Nanobody variants against an Amycolatopsis DUF2017 domain-containing protein

The target is a DUF2017 domain-containing protein from Amycolatopsis, with the sequence MTAETDGNPFDGGVSWDRRGEHWVGVFHPGYLSLFREHVGTVRALIRRRLDQHAAGLPDPEPDPRVAAILRLRGSAGLSELELLFPVVNRLAEVEAAVPDSGGVVELRGWEDRYRWGSAALDVCIALTEWVQCWSRGEEVDGARCPDPAALVLLSRLGEWLNEHVVVPLRPLVDPAPDR

The starting nanobody, numbered sequentially along its chain, is EVQLVESGGGLVQAGGSLRLFCAASGFTVSDYYMAWLRQAPGKRREWVADISRSGTTYYADSVKDRFTISRDNAKNTVSLQMNSLKPEDTAIYFCARSNYFFVNGLHENEGAYDYWGQGTQVTVSS

Modelled complex:
Amino acid sequence: MTAETDGNPFDGGVSWDRRGEHWVGVFHPGYLSLFREHVGTVRALIRRRLDQHAAGLPDPEPDPRVAAILRLRGSAGLSELELLFPVVNRLAEVEAAVPDSGGVVELRGWEDRYRWGSAALDVCIALTEWVQCWSRGEEVDGARCPDPAALVLLSRLGEWLNEHVVVPLRPLVDPAPDR
Amino acid sequence: EVQLVESGGGLVQAGGSLRLFCAASGFTVSDYYMAWLRQAPGKRREWVADISRSGTTYYADSVKDRFTISRDNAKNTVSLQMNSLKPEDTAIYFCARSNYFFVNGLHENEGAYDYWGQGTQVTVSS
Repeated sequence: MTAETDGNPFDGGVSWDRRGEHWVGVFHPGYLSLFREHVGTVRALIRRRLDQHAAGLPDPEPDPRVAAILRLRGSAGLSELELLFPVVNRLAEVEAAVPDSGGVVELRGWEDRYRWGSAALDVCIALTEWVQCWSRGEEVDGARCPDPAALVLLSRLGEWLNEHVVVPLRPLVDPAPDR
Repeated sequence: EVQLVESGGGLVQAGGSLRLFCAASGFTVSDYYMAWLRQAPGKRREWVADISRSGTTYYADSVKDRFTISRDNAKNTVSLQMNSLKPEDTAIYFCARSNYFFVNGLHENEGAYDYWGQGTQVTVSS
């Protein structure tokens, strides 16, 4: 497989086999491992925000990646906690469901497809905000961008996830399509 | 300074074709998701089409197979070819840039777009 010489680390996609309610996605194991890592990062950010609320001492402003998820996934009438609990639970379930090896992901129904599509979308939101903050010279979680390659990696991962996970599972980022 | 300028709107008979252009300055169009949205009189702004950084295109069901979004990186422009136009396509058409490297699932959320053009009127007569 020939990689692009322009520094794009992601070549090739996910092979989705869609047979009724049972879908199988075949990932490059390295890309799947990287996805799990970022799912875990976002889950931990959201868990930290929820823990701050439980302690009665939330920071005045959430981490910008959490703020972006709240802004883009929120709906009228829902509190921050009502929005974040389902998100953190889906991220935790997807993180646990990523296989340790082999790159094969089985989605056994609409709920699995919804969880994975929603988790991938939330990771894409977080990555985008991270890139935007670093592009402006701002710190994210106390860190500045270490070099331009870091921005490229985050940006390309976000694009890769959108095109190969979020888009194929699109009905899953909408509310239940049968309703 | 980031700027988006639409052109190419006008009056056209039903069944006709029109091509809209969006000239971008202050950024490179291939670094962002670029979108077309439209607003008919008395209605909310609705997403029409977008094009990803890699060139992948997405369309609203109402325009699929009739409209084509494309990008000219050398001219830093995005265009929308509109064929088989219907009176329902009458609207102000806006070019928009997304801060997010994806818009699927978010394209109806105006908060996903950080810069908008002034819009260009398309009127389709019966």

All structures and binding outcomes here are computed, and none has been checked by experiment.

The first variant has phenylalanine in place of the binder's Arg53 in CDR2, with arginine in place of Asn99 and glutamine in place of Asn104 in CDR3. The predicted outcome is a loss of affinity. In the starting design, Arg53 forms a salt bridge with target Glu159, while Asn99 and Asn104 rest against target Gln132 and Arg170, respectively. The variant cannot be placed reliably on the target. Losing the charge pair may contribute, but the mutations cannot be separated.

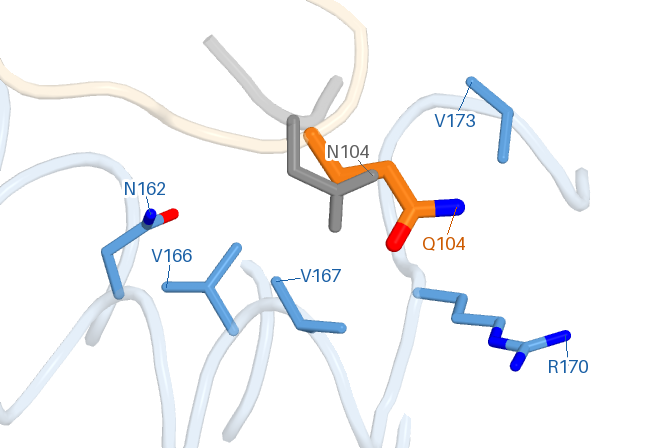
Glutamine in place of Asn104 near target Asn162, Val166 and Arg170, with the old side chain gray, the new one orange and target residues blue. Each close-up shows one of several predicted models, with close polar atoms joined by dashes; the text goes by what most predictions agree on, which may be fewer bonds.

The starting design is next modified with lysine in place of Ser52 in CDR2, and tryptophan in place of Phe102 and isoleucine in place of Gly111 in CDR3, and its predicted affinity falls. Ser52 originally hydrogen-bonds to target Glu163, while Phe102 and Gly111 only graze target Asn162 and Leu72. Each replacement adds bulk, but the modelled binding mode is too uncertain to show a cause.

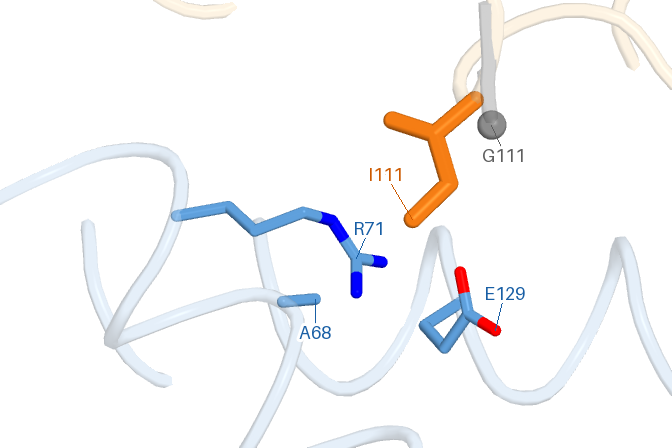
Isoleucine in place of Gly111 near target Ala68, Arg71 and Glu129, with the old binder superposed on the new pose.

With arginine in place of His107 in CDR3, modelled engagement of the target wanes. The histidine hydrogen-bonds to target Arg170. Arginine cannot accept such a bond and would bring a like charge, which may be unfavorable in this background, although no dependable structure confirms it.

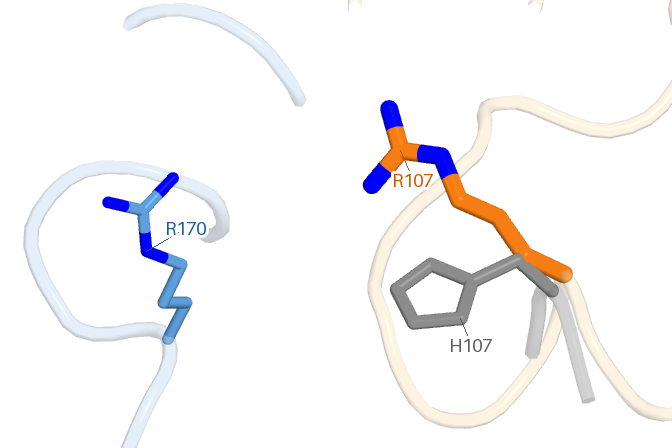
Arginine in place of His107, shown with target Arg170.

Should the binder carry aspartate in place of Asn104, its affinity is expected to hold about steady. Simple contact with target Arg170 becomes a salt bridge, but binder Ser52 and Ser54 lose their hydrogen bonds to target Glu163, possibly offsetting the gain. The starting sequence remains the working design.

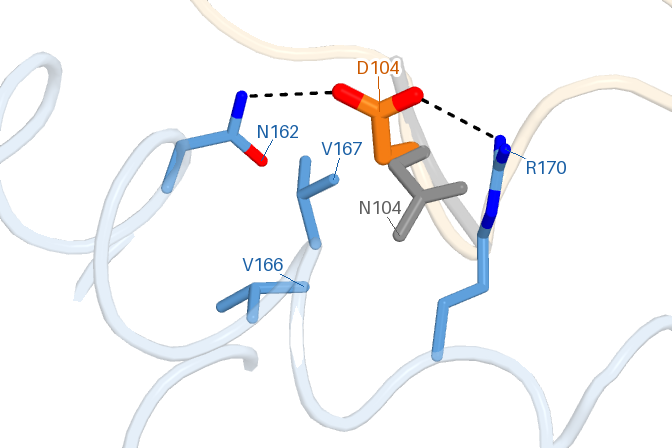
Aspartate in place of Asn104, shown with target Asn162, Val166, Val167 and Arg170.

For lysine in place of Thr56 in CDR2 together with valine in place of Phe102, the prediction is, in a word, better. Thr56 scarcely reaches target Glu163, whereas lysine forms a salt bridge with it. Valine settles against target Leu121, a nonpolar partner suited to its small aliphatic side chain. Elsewhere, binder Asp61 pairs with target Arg170, and Ser52 and Ser54 give up their bonds to target Glu163. Neither mutation can be credited alone, and both enter the working design.

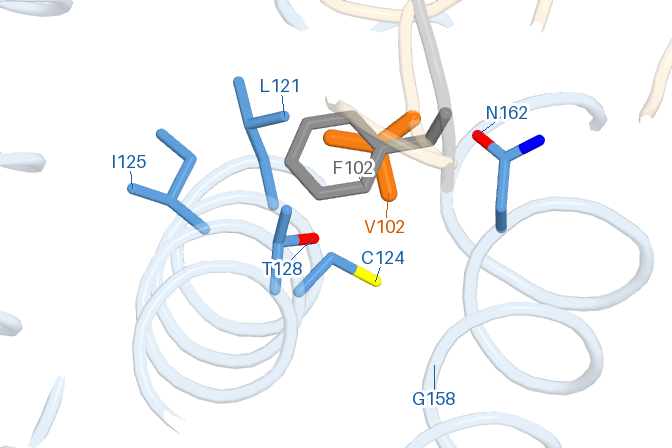
Valine in place of Phe102, shown with target Leu121, Cys124, Ile125 and Asn162.

The next variant has aspartate in place of Tyr33 in CDR1, tyrosine in place of Arg53 and glutamate in place of Ala112 in CDR3. The predicted outcome is a large loss of affinity. In the working design, Arg53 bonds to target Ser155 and Glu159, while Tyr33 and Ala112 lightly brush target Glu159 and Leu72. No reliable complex emerges. Removing a positive charge and adding negative ones plausibly suits the acidic surface around target Glu159 and Glu163 poorly.

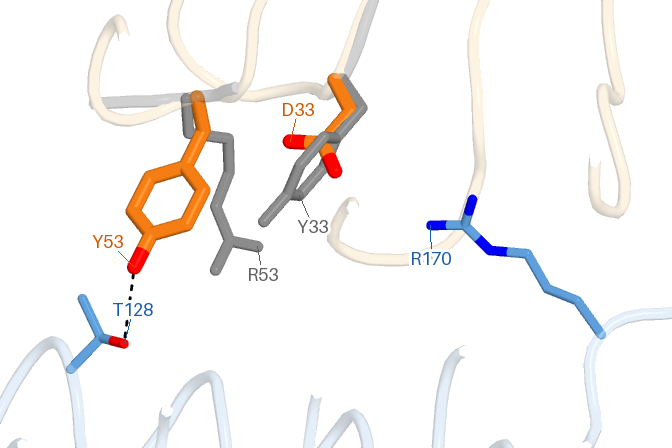
Tyrosine in place of Arg53 and aspartate in place of Tyr33 near target Thr128 and Arg170, with the old binder superposed on the new pose.

Arginine in place of His107 is then introduced into the design carrying Lys56 and Val102, and computed affinity falls. Here the histidine has no stable target partner and the variant's placement is uncertain, so the contacts do not explain the loss.

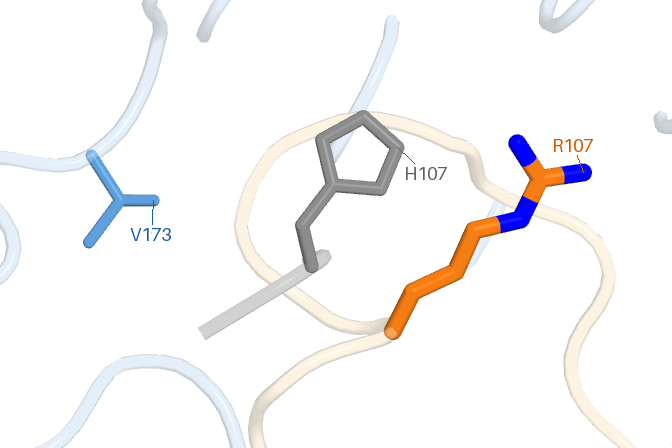
Arginine in place of His107, shown with target Val173.

With asparagine in place of Arg53, predicted engagement weakens. Arginine provides a hydrogen bond to target Ser155 and a salt bridge to target Glu159. The variant yields no trustworthy pose, but this isolated mutation suggests that a short, neutral amide cannot substitute for arginine's reach and charge.

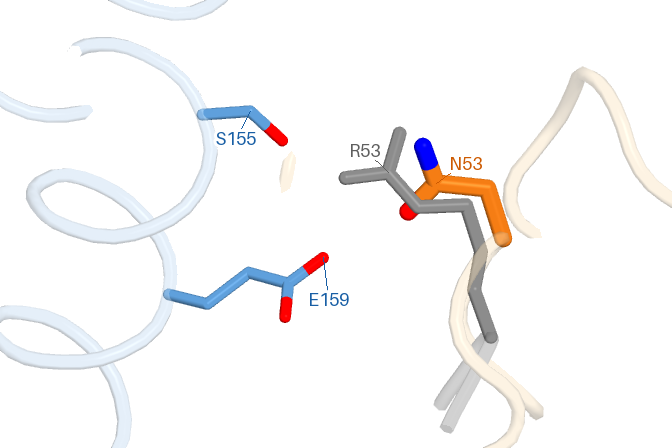
Asparagine in place of Arg53, shown with target Ser155 and Glu159.

If the binder carries alanine in place of Tyr100 in CDR3, its expected affinity falls sharply. The tyrosine lies against target Leu72 and Thr128 and hydrogen-bonds to target Arg71, linking separate helical stretches. Alanine has neither the ring nor the hydroxyl, which probably explains why the binder no longer finds a well-defined position.

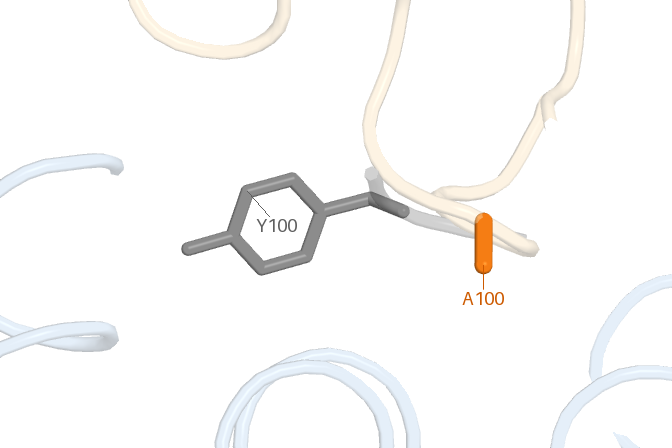
Alanine in place of Tyr100, with the old binder superposed on the new pose and no target residue near enough to draw.

For serine in place of Val102, leucine in place of Val103 and arginine in place of His107, all in CDR3, predicted binding is, in short, better. Position 102 exchanges contact with target Leu121 for contact with target Cys124 and Asn162, hydrogen-bonding to the latter. Arg107 forms a salt bridge with target Asp174, while position 103 remains without a steady partner. Binder Arg53 and Asn104 gain packing against target Glu159 and Val166, and Gly111 gains a backbone hydrogen bond to target Arg71. The links from Arg53 to target Ser155 and from Asp61 to target Arg170 disappear. Since Arg107 alone is unfavorable in both earlier backgrounds, its effect may depend on its neighbors, or they may outweigh its cost. All three mutations are carried forward.

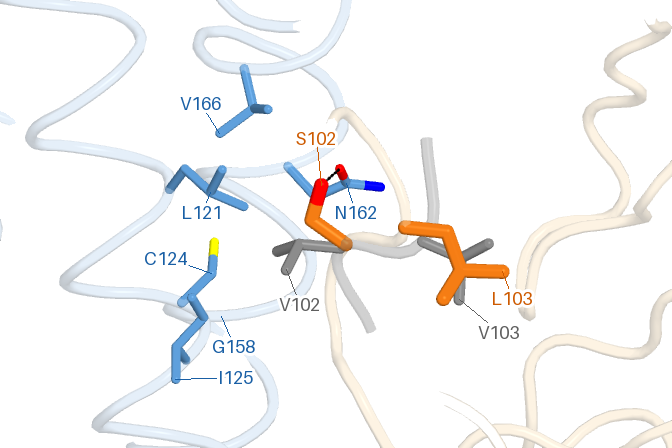
Serine in place of Val102 and leucine in place of Val103, shown with target Leu121, Cys124, Asn162 and Val166.

Another variant combines tyrosine in place of Arg53 with methionine in place of Phe101 and alanine in place of Gly105 in CDR3. The predicted outcome is a steep loss of affinity. Phe101 nestles among target Cys124, Leu127, Thr128, Ser155, Gly158 and Glu159, with backbone hydrogen bonds to target Thr128 and Asn162. Gly105 makes a backbone bond to target Asp174, and Arg53 pairs with target Glu159. Flexible methionine may fill the pocket less well than a ring, but the charge pair is also removed, and the uncertain model cannot distinguish these causes.

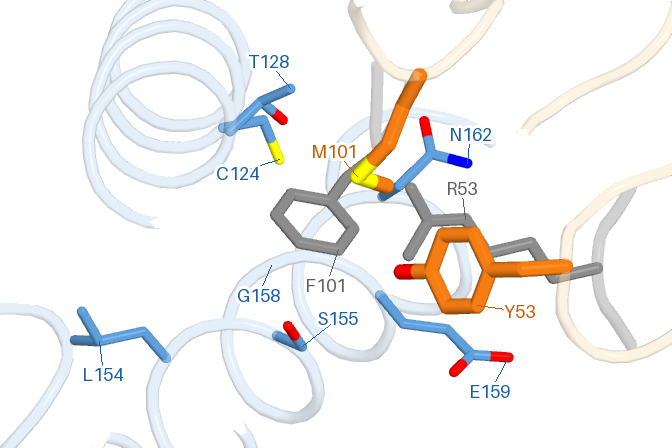
Methionine in place of Phe101 and tyrosine in place of Arg53, shown with target Cys124, Thr128, Ser155 and Glu159.

When the working design is modified with arginine in place of Tyr100 and threonine in place of Ser102, its computed affinity drops greatly. Tyr100 by now hydrogen-bonds to target Arg71 and Glu129 and covers target Leu72, Ile125 and Thr128, while Ser102 fits against target Cys124 and Asn162. The new complex is poorly defined. Replacing the ring with a positive charge beside target Arg71 is a likely cost, though threonine's extra methyl group could also matter.

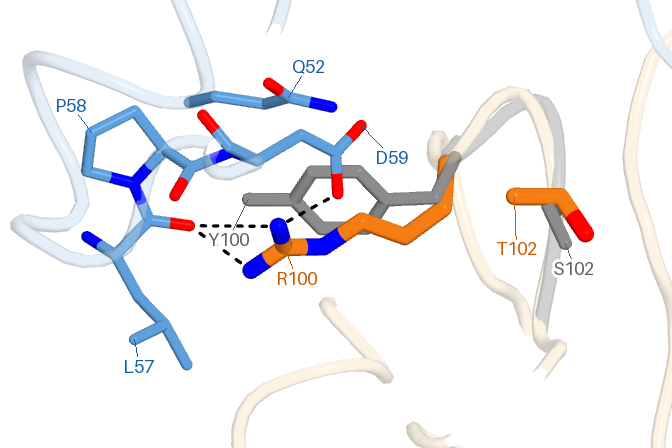
Arginine in place of Tyr100 and threonine in place of Ser102 near target Gln52, Leu57, Pro58 and Asp59, with the old binder superposed on the new pose.

With arginine in place of Gly111, modelled engagement intensifies. Glycine offers target Arg71 a backbone hydrogen bond, whereas the new residue lies against it. Arginines can stack or align their aliphatic portions despite their like charges, so added contact surface may explain the gain. Arg111 joins the working design.

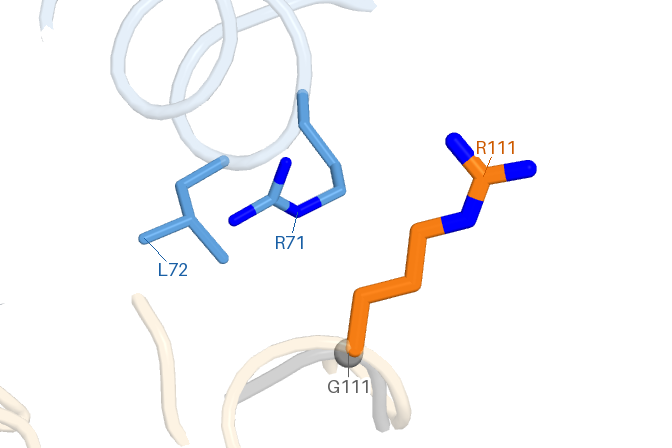
Arginine in place of Gly111, shown with target Arg71 and Leu72.

Should the binder carry arginine in place of Asn99, its affinity is predicted to fall. Both residues contact target Thr128 and Gln132, but arginine loses the hydrogen bond to Gln132 and brings its charge close to target Arg71. These costs apparently outweigh new salt bridges from Arg99 to target Glu129 and from Lys56 to target Glu163. Asn99 is retained.

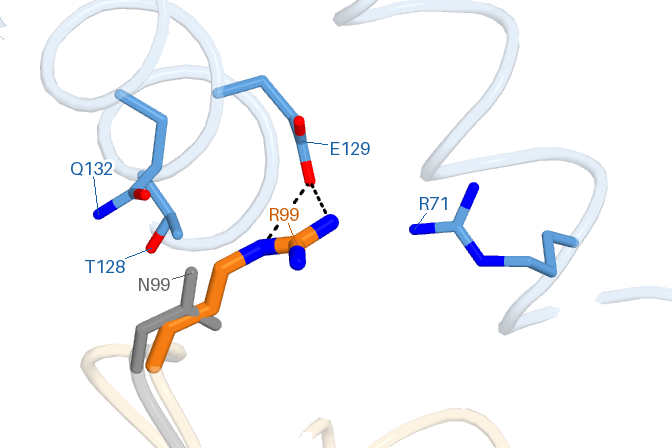
Arginine in place of Asn99, shown with target Arg71, Thr128, Glu129 and Gln132.

For threonine in place of Lys56, which restores the starting residue, the prediction can be summed up as better. The lysine has no persistent target contact in the working design, and neither does threonine, so the contacts leave the gain unexplained. The mutation is kept.

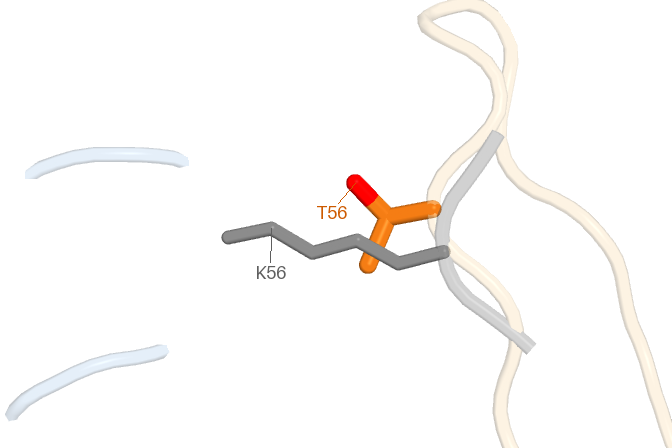
Threonine in place of Lys56, with no target residue near enough to draw.

The best design overall differs from the start by Ser102, Leu103, Arg107 and Arg111. It has a confidently modelled interface and is predicted to bind far better than the starting nanobody. Its sequence is EVQLVESGGGLVQAGGSLRLFCAASGFTVSDYYMAWLRQAPGKRREWVADISRSGTTYYADSVKDRFTISRDNAKNTVSLQMNSLKPEDTAIYFCARSNYFSLNGLRENERAYDYWGQGTQVTVSS

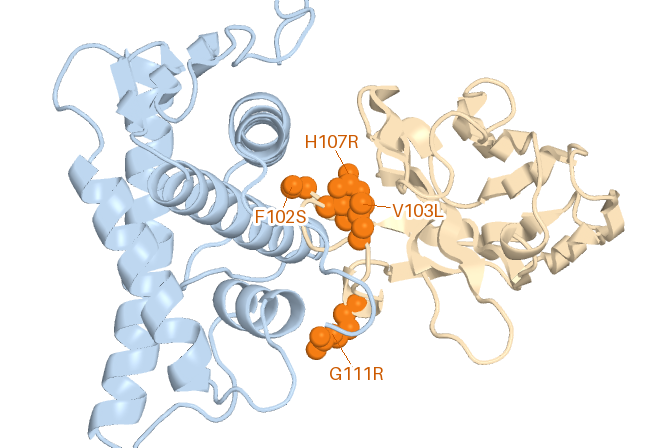
The whole final complex, with the target pale blue, the binder pale orange and side chains that differ from the start as orange spheres.

The predictions favor a binder whose CDR3 lays aromatic side chains against the target's helices. Tyrosine at 100 combines nonpolar contact with hydrogen bonds to target Arg71 and Glu129. Phenylalanine at 101 occupies the pocket between target Cys124 and Gly158, although no variant tests it alone. In CDR2, position 53 favors a long, positive side chain that reaches target Glu159.

Around this core, the models favor compact polar residues: Asn99 against target Gln132, Asn104 against target Val166 and Pro171, and Ser102, which joins Tyr33 in bonding to target Asn162. At 111, they prefer arginine to glycine, lying along target Arg71 and bonding to its backbone. Ser102, Leu103 and Arg107 are supported only as a group. The predictions argue against removing the ring at 100 or the charge at 53, placing arginine at 99, introducing Arg107 by itself, and assuming that an added salt bridge will improve the interface as a whole.